# Shaping a nanobody against a Bradyrhizobium DUF2188 protein

The surface this nanobody covers is a patch of strands and loops, rich in charged and polar side chains, on a DUF2188 domain-containing protein from Bradyrhizobium. All structures and binding outcomes here come from computation, not measurement.

Target sequence: MTKLPKYTLSHNDSRDRWELRQDKTRDLVKSFDTKADATAGGALSRALGKEGGSVKIEKISGGYQEERTFPRSADPRKSKG

Starting nanobody: QVQLVESGGRLVQTGGSLRLSCAASGDTSGVYNMGWFRQAPGKEREFVAAINLKSGKTYYADSVAGRFTISRDNAKNTVALQMNSLKPEDTAIYYCAAETLYDPDGSFKYWGQGTQVTVSS

Predicted complex (target, then binder):
Amino acid sequence: MTKLPKYTLSHNDSRDRWELRQDKTRDLVKSFDTKADATAGGALSRALGKEGGSVKIEKISGGYQEERTFPRSADPRKSKG
Amino acid sequence: QVQLVESGGRLVQTGGSLRLSCAASGDTSGVYNMGWFRQAPGKEREFVAAINLKSGKTYYADSVAGRFTISRDNAKNTVALQMNSLKPEDTAIYYCAAETLYDPDGSFKYWGQGTQVTVSS
């Protein structure tokens, strides 16, 4: 079964930053100063890289707000930094 | 610098309940997230649940949401994982883990030795 990786974008109340973390591992992929920075033009796509993924975007209070799906990239040499 | 000690793992029946506990000691002033991970035989370690110690905000893996509840004791040095409606696939070694403000990359750096949970069918 091929699964698209799942991520959550949430606010870290202790660091006052927005964090993109992989759901399965809780690994921090990238953090952002603001939700606007995280959800603006291409930021999530670049953070996920060629594997793509599905991102659950939380409200600052921690509840579900929306989900965005980023398909797997066709460019095998594109990688995230 | 931070020591984590888990307790509570044992054999239980499918559908049963179990409560795990994790006590943190040492230099705990910078600890801001505590959580639980698990590793079943032949599988990679996976995230189960975490709690932000400042706000109390909780996070759950999809596979346990609605069945497990993470909580913090009033003294910020202990977290618990209440595990209800247990299934054989919950069988694993459960590790307590912590993140500190001193780790700039936001990783769970501190880990306990693990406690075995076995769910029989």
């Amino acid at each position: 079964m091929t699964k698209l990786p799942k991520y959550t974008l949430s606010h870290n109340d202790s660091r006052d930053r927005w964090e993109l973390r992989q759901d399965k591992t809780r690994d921090l992929v990238k953090s952002f100063d603001t939700k606007a920075d995280a959800t603006a033009g291409g930021a999530l796509s670049r953070a996920l890289g060629k594997e793509g993924g599905s991102v659950k975007i939380e409200k600052i209070s921690g509840g579900y707000q929306e989900e965005r799906t980023f398909p797997r990239s066709a460019d095998p040499r594109k990688s995230k930094g | 610098q931070v020591q984590l000690v888990e307790s509570g793992g044992r054999l239980v029946q499918t559908g049963g309940s179990l409560r795990l506990s994790c006590a943190a000691s040492g230099d705990t002033s910078g600890v801001y997230n505590m959580g639980w991970f698990r590793q079943a035989p032949g599988k990679e370690r996976e995230f189960v649940a975490a709690i932000n110690l400042k706000s109390g905000k909780t996070y759950y893996a999809d596979s346990v949401a609605g069945r497990f509840t993470i909580s913090r004791d009033n003294a910020k040095n202990t977290v618990a994982l209440q595990m209800n409606s247990l299934k054989p696939e919950d069988t694993a070694i459960y590790y307590c883990a912590a993140e500190t403000l001193y780790d700039p990359d936001g990783s769970f750096k501190y880990w306990g030795q693990g406690t075995q949970v076995t769910v029989s069918s």

Each step makes one or more swaps in the reference, the best binder so far. Numbering is sequential along each chain, with no antibody scheme.

## Step 1: Asn33Trp

Problem: Binder Asn33, in CDR1, grazes target Arg21. What does tryptophan do here?

Solution: Predicted affinity decreases sharply, and no reliable binding pose emerges. The large ring may not fit.

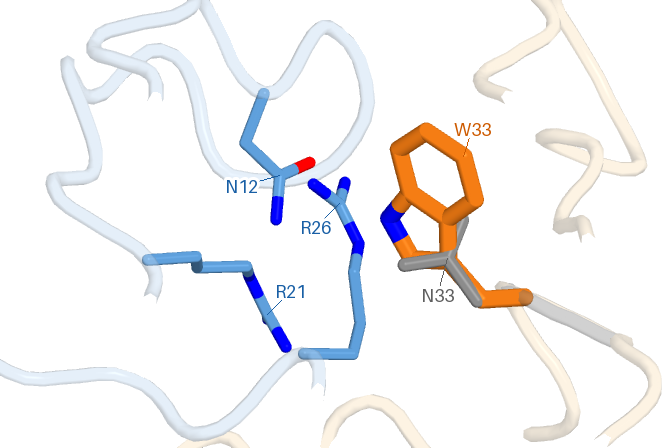
Asn33Trp overlaid on the reference pose, with the old side chain gray, the new one orange, and target Asn12, Arg21 and Arg26 blue. Only one of the repeated predictions is pictured each time, with dashes for its possible hydrogen bonds; the text goes by what most predictions agree on, which may be fewer bonds.

## Step 2: Asp105Tyr

Problem: Binder Asp105, in CDR3, brushes target Leu28. How does tyrosine compare?

Solution: Predicted affinity is about the same, so the swap is not kept. Although binder Tyr32 gains a hydrogen bond to target Asn12, the new ring only skims Leu28, probably burying little surface.

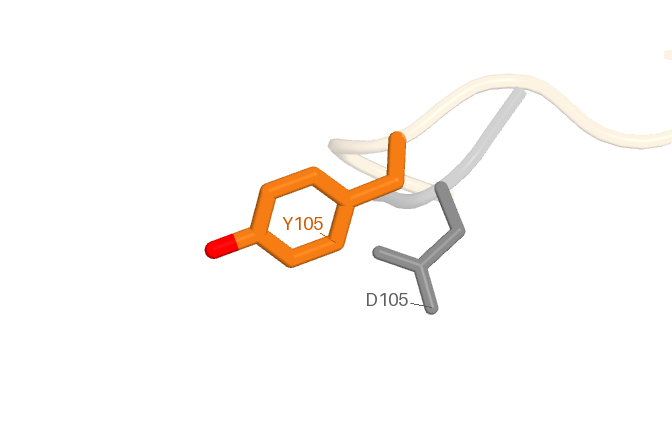
Asp105Tyr, with no target residue near enough to draw.

## Step 3: Tyr59Asp

Problem: Binder Tyr59, in CDR2, hydrogen-bonds to the target's His11 backbone and rests against its Arg26. What follows from aspartate?

Solution: The modelled interface holds level, and the reference stays. Asp59 forms a salt bridge with Arg26 but sits near target Glu58, while binder Lys57 loses its bridge to target Asp13. Gains and losses plausibly cancel.

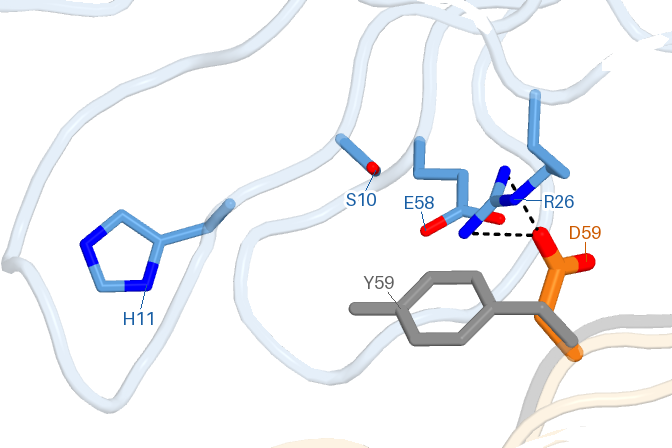
Tyr59Asp with target Ser10, His11, Arg26 and Glu58.

## Step 4: Gly106Gln

Problem: Binder Gly106, in CDR3, makes a backbone hydrogen bond to target Arg21. What happens with glutamine?

Solution: The swap is computed to be neutral and is set aside. Gln106 makes no lasting contact, but binder Ser107 gains a hydrogen bond to the target's Leu28 backbone, perhaps compensating.

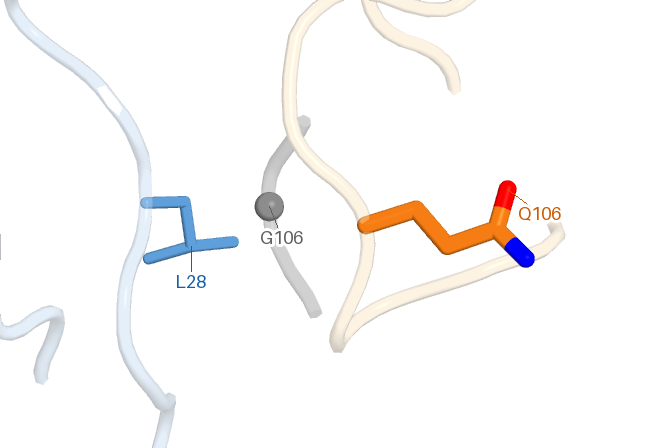
Gly106Gln near target Leu28, with the old binder overlaid on the new pose.

## Step 5: Ser55Asp

Problem: Binder Ser55, in CDR2, lies against target Asp13 and hydrogen-bonds to it. How does aspartate fare?

Solution: Predicted affinity is far lower, with no dependable pose. Two neighboring carboxylates probably repel.

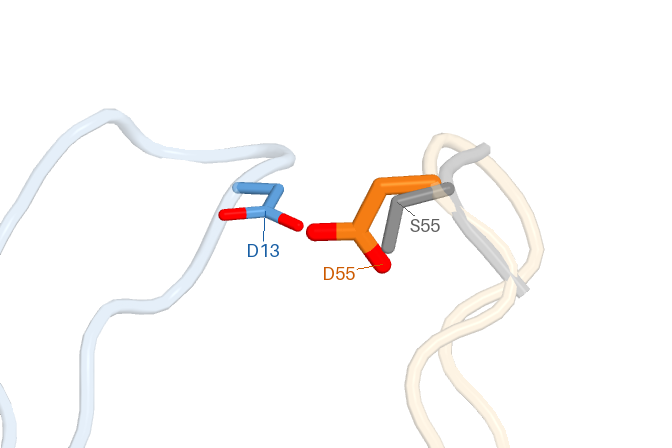
Ser55Asp overlaid on the reference pose beside target Asp13.

## Step 6: Tyr32Asp + Ser55Arg + Glu99Ser + Gly106Asp

Problem: Binder Tyr32, in CDR1, contacts target Ser14 and Arg15, and binder Ser55 meets target Asp13. In CDR3, Glu99 and Gly106 hold target Arg21. What if all four change?

Solution: The modelled interface deteriorates severely, and the binder cannot be placed reliably. Several polar contacts are at stake, so no single swap can be blamed from this step.

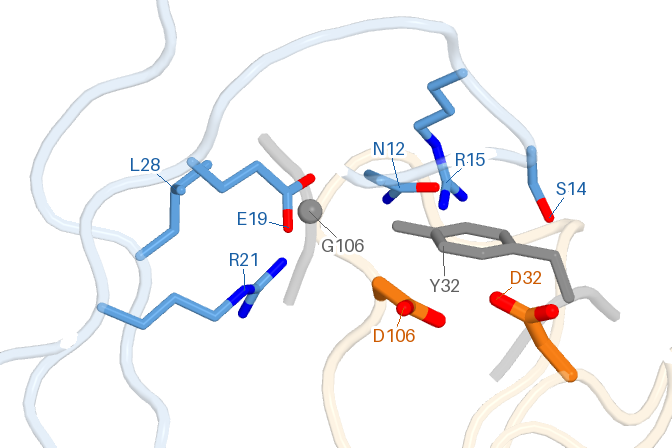
Gly106Asp and Tyr32Asp with target Ser14, Arg15, Glu19 and Arg21.

## Step 7: Gly106Asp

Problem: Binder Gly106 reaches target Arg21 through its backbone. What does aspartate alone do?

Solution: It is computed to be strongly unfavorable, leaving no convincing pose. Since glutamine is tolerated, aspartate's charge or shape is a likelier cause than simply adding a side chain.

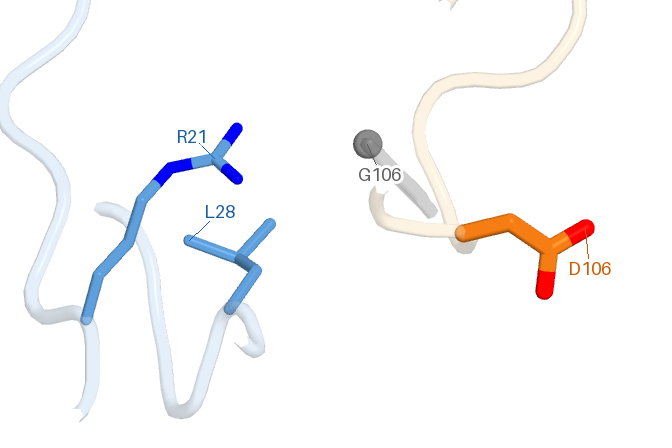
Gly106Asp overlaid on the reference pose near target Arg21 and Leu28.

## Step 8: Lys57Gln

Problem: Binder Lys57, in CDR2, salt-bridges target Asp13 and hydrogen-bonds to the target's His11 backbone. How does glutamine compare?

Solution: Predicted affinity decreases greatly, and the pose becomes uncertain. The shorter, neutral amide presumably cannot replace lysine's reach and charge.

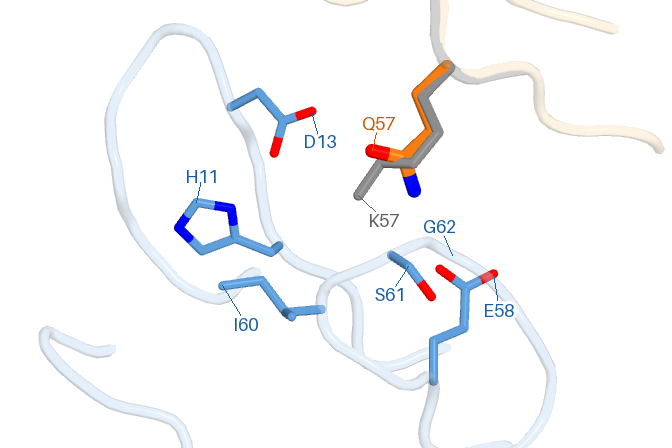
Lys57Gln overlaid on the reference pose near target His11, Asp13, Glu58 and Ile60.

## Step 9: Glu99Ala

Problem: Binder Glu99 forms a salt bridge with target Arg21. What is the effect of alanine?

Solution: Predicted affinity is much lower, with no trustworthy pose. Alanine removes both charge and bulk, and either loss could be responsible.

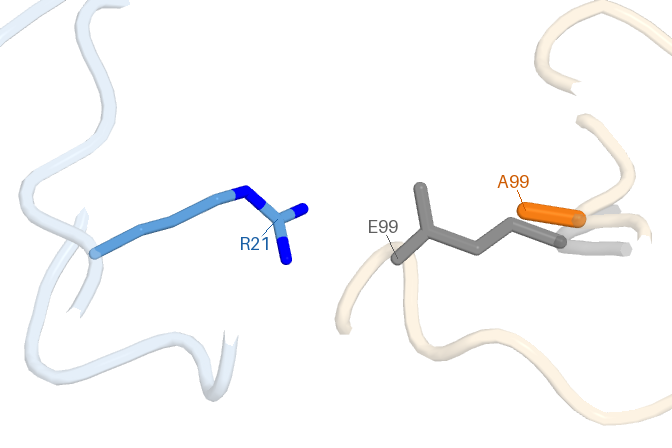
Glu99Ala beside target Arg21.

## Step 10: Tyr59His

Problem: Binder Tyr59 touches the target's Arg26 and His11 backbone. What does histidine change?

Solution: The modelled interface improves greatly, making this the new reference. His59 still rests on Arg26 and hydrogen-bonds to both it and target Glu58. Binder Lys57 adds a bond to the target's Ile60 backbone. Histidine can donate and accept hydrogen bonds, which likely suits these oppositely charged neighbors.

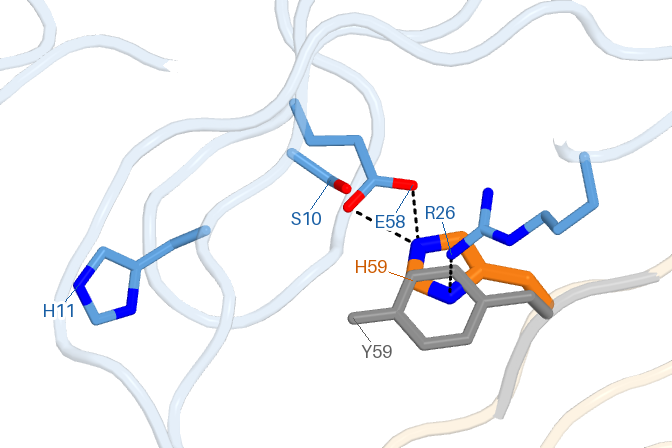
Tyr59His with target Ser10, His11, Arg26 and Glu58.

## Step 11: Tyr32Ile

Problem: Binder Tyr32 lies against target Ser14 and Arg15, hydrogen-bonding to the latter. How does isoleucine fare?

Solution: Predicted affinity increases, and Ile32 joins the reference. It keeps both packing contacts, suggesting the hydroxyl is dispensable. Target Arg15 also gains a salt bridge to binder Glu99 and a bond to the binder's Leu101 backbone, though it loses packing against that leucine.

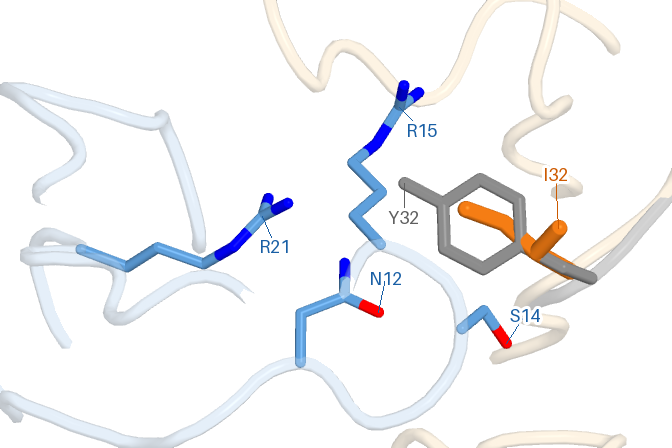
Tyr32Ile with target Asn12, Ser14, Arg15 and Arg21.

## Step 12: Asn52Asp + Ser55Gly + Asp103Glu + Gly106Asp

Problem: In CDR2, Asn52 and Ser55 hydrogen-bond to target Ser14 and Asp13, respectively. In CDR3, the Asp103 and Gly106 backbones bond to target Arg15 and Arg21. What do these swaps do together?

Solution: The set is computed to be highly unfavorable, with no credible pose. Gly106Asp, damaging alone in step 7, may be explanation enough.

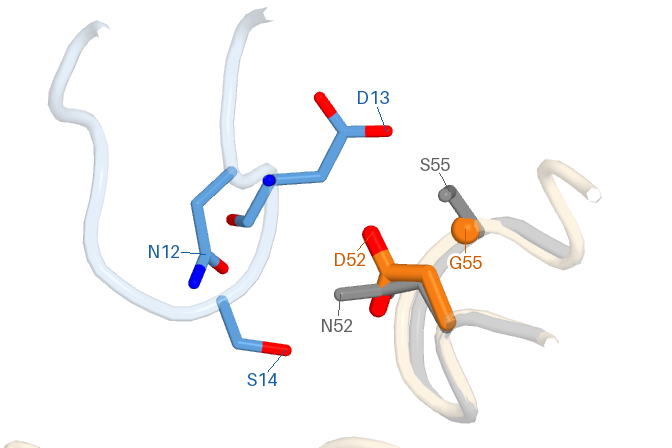
Asn52Asp and Ser55Gly overlaid on the reference pose near target Asn12, Asp13 and Ser14.

## Step 13: Ile32Tyr + His59Tyr + Thr100Asp + Phe108Arg

Problem: Binder Ile32 touches target Ser14 and Arg15, while binder His59 links target Arg26 and Glu58. In CDR3, Thr100's backbone bonds to Arg15 and Phe108 leans on Arg26. What results from replacing all four?

Solution: Predicted affinity decreases steeply. Tyr59 bonds to Glu58 and Asp100 keeps the backbone bond, but neither Tyr59 nor Arg108 holds Arg26. Uncovering that arginine may contribute, though the swaps are not separated.

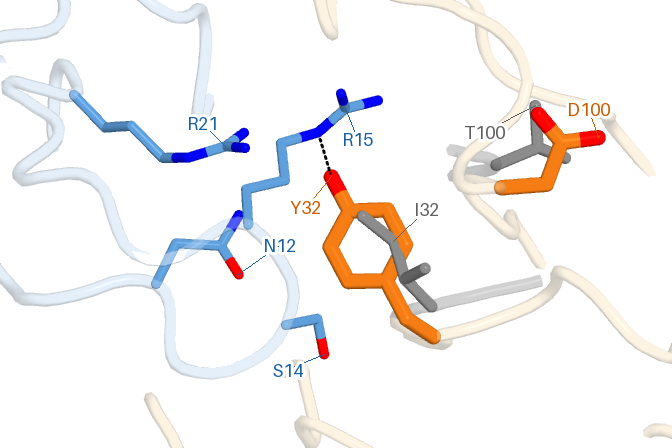
Ile32Tyr and Thr100Asp with target Asn12, Ser14, Arg15 and Arg21.

## Step 14: Glu99Met

Problem: Binder Glu99 now salt-bridges target Arg15 and Arg21, close to the target's like-charged Glu19. How does methionine compare?

Solution: Predicted affinity is essentially unchanged, so the reference stands. Met99 makes only glancing contacts, while binder Asn33 and Asn52 gain hydrogen bonds to target Asn12. The contrast with alanine, albeit on an earlier reference, suggests bulk matters more here than charge.

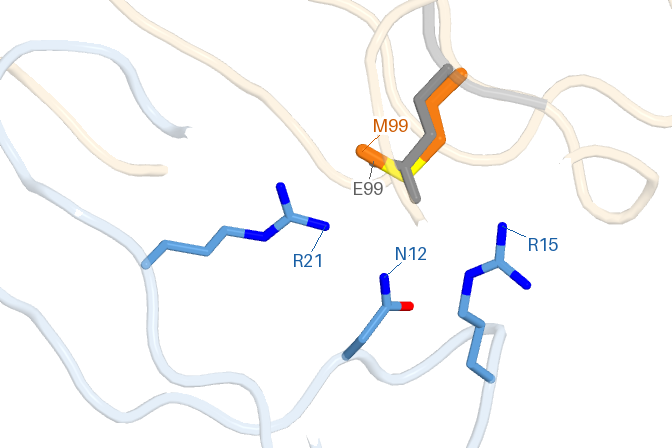
Glu99Met with target Asn12, Arg15 and Arg21.

## Step 15: Ser55Asn

Problem: Binder Ser55 hydrogen-bonds to target Asp13. What happens with asparagine?

Solution: Predicted affinity is lower. Asn55 keeps the bond, but binder Lys57 loses contact with target Ile60 and Gly62, and framework Asp62 loses its salt bridge to target Lys6. The larger side chain may shift the binder.

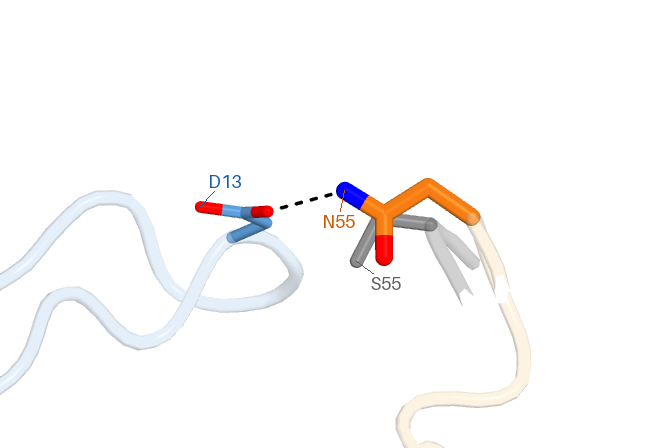
Ser55Asn beside target Asp13.

## Step 16: Ile32Tyr + His59Tyr + Thr100Asp + Pro104Glu

Problem: Binder Ile32 and Thr100 contact target Arg15, and binder His59 bonds to target Arg26 and Glu58. Pro104, in CDR3, skims target Arg15 and Leu28. How does this combination fare?

Solution: The modelled interface deteriorates drastically, without a settled pose. Undoing two favorable swaps probably contributes, while the effect of the added acids is unresolved.

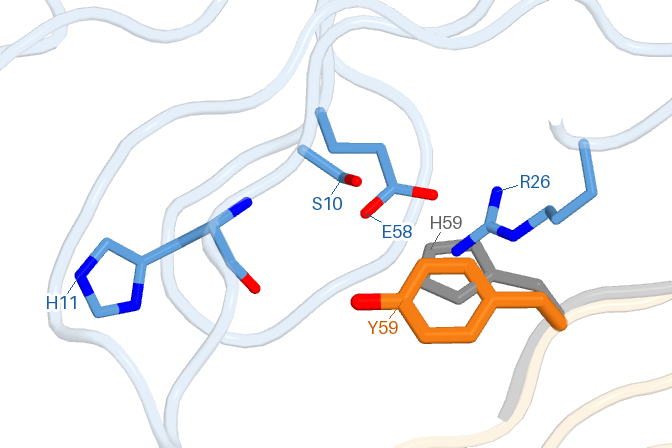
His59Tyr overlaid on the reference pose near target Ser10, His11, Arg26 and Glu58.

## Step 17: Asn33Asp + Ala50Asp + Glu99Met + Thr100Tyr

Problem: Binder Asn33 grazes target Asn12, and Ala50, in CDR2, has no consistent partner. Binder Glu99 pairs with target Arg15 and Arg21, and binder Thr100's backbone bonds to Arg15. What is the combined effect?

Solution: Predicted affinity is higher, and all four swaps enter the reference. Asp33 hydrogen-bonds to Asn12, and Asp50 sits against target Arg26 in a salt bridge. Met99 only brushes its two arginines, Tyr100 keeps the backbone bond, and binder Leu101 regains packing against Arg15. The new polar contacts plausibly help, but no swap earns individual credit.

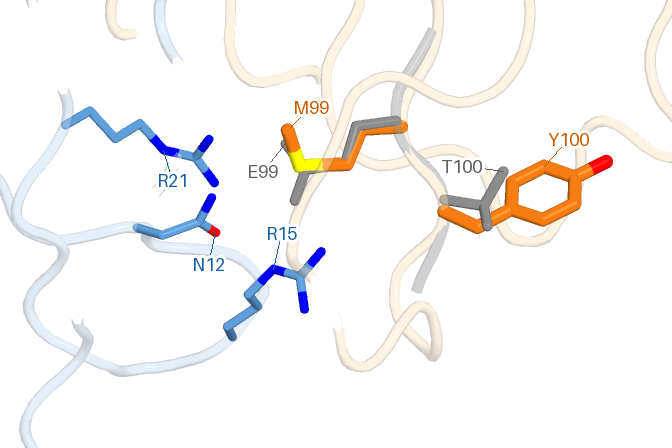
Glu99Met and Thr100Tyr with target Asn12, Arg15 and Arg21.

## What this target wants from a binder

The best design carries Tyr32Ile + Asn33Asp + Ala50Asp + Tyr59His + Glu99Met + Thr100Tyr. Its interface is confidently modelled, and its predicted affinity is far higher than at the start.

Final nanobody: QVQLVESGGRLVQTGGSLRLSCAASGDTSGVIDMGWFRQAPGKEREFVADINLKSGKTHYADSVAGRFTISRDNAKNTVALQMNSLKPEDTAIYYCAAMYLYDPDGSFKYWGQGTQVTVSS

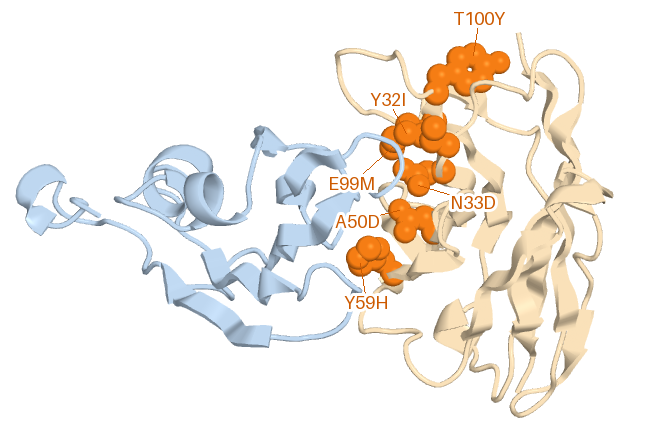
The final complex, with the target pale blue, the binder pale orange and side chains that differ from the start as orange spheres.

The predictions favor surrounding target Arg26 with the binder's aromatic Phe37, Phe47 and Phe108, plus a histidine at 59 that also reaches target Glu58. Aspartates at binder positions 33 and 50 are supported only as part of a group. At target Asp13, the models prefer the binder's small Ser55 and positive Lys57. Target Arg15 suits hydrophobic packing from binder Ile32 and Leu101, along with CDR3 backbone hydrogen bonds. Binder position 99 appears to need a long side chain, charged or not.

On the binder, the predictions favor avoiding tryptophan at 33, aspartate or asparagine at 55, glutamine at 57, alanine at 99 and aspartate at 106. Even on this arginine-rich surface, the value of an added acid depends on its immediate neighbors.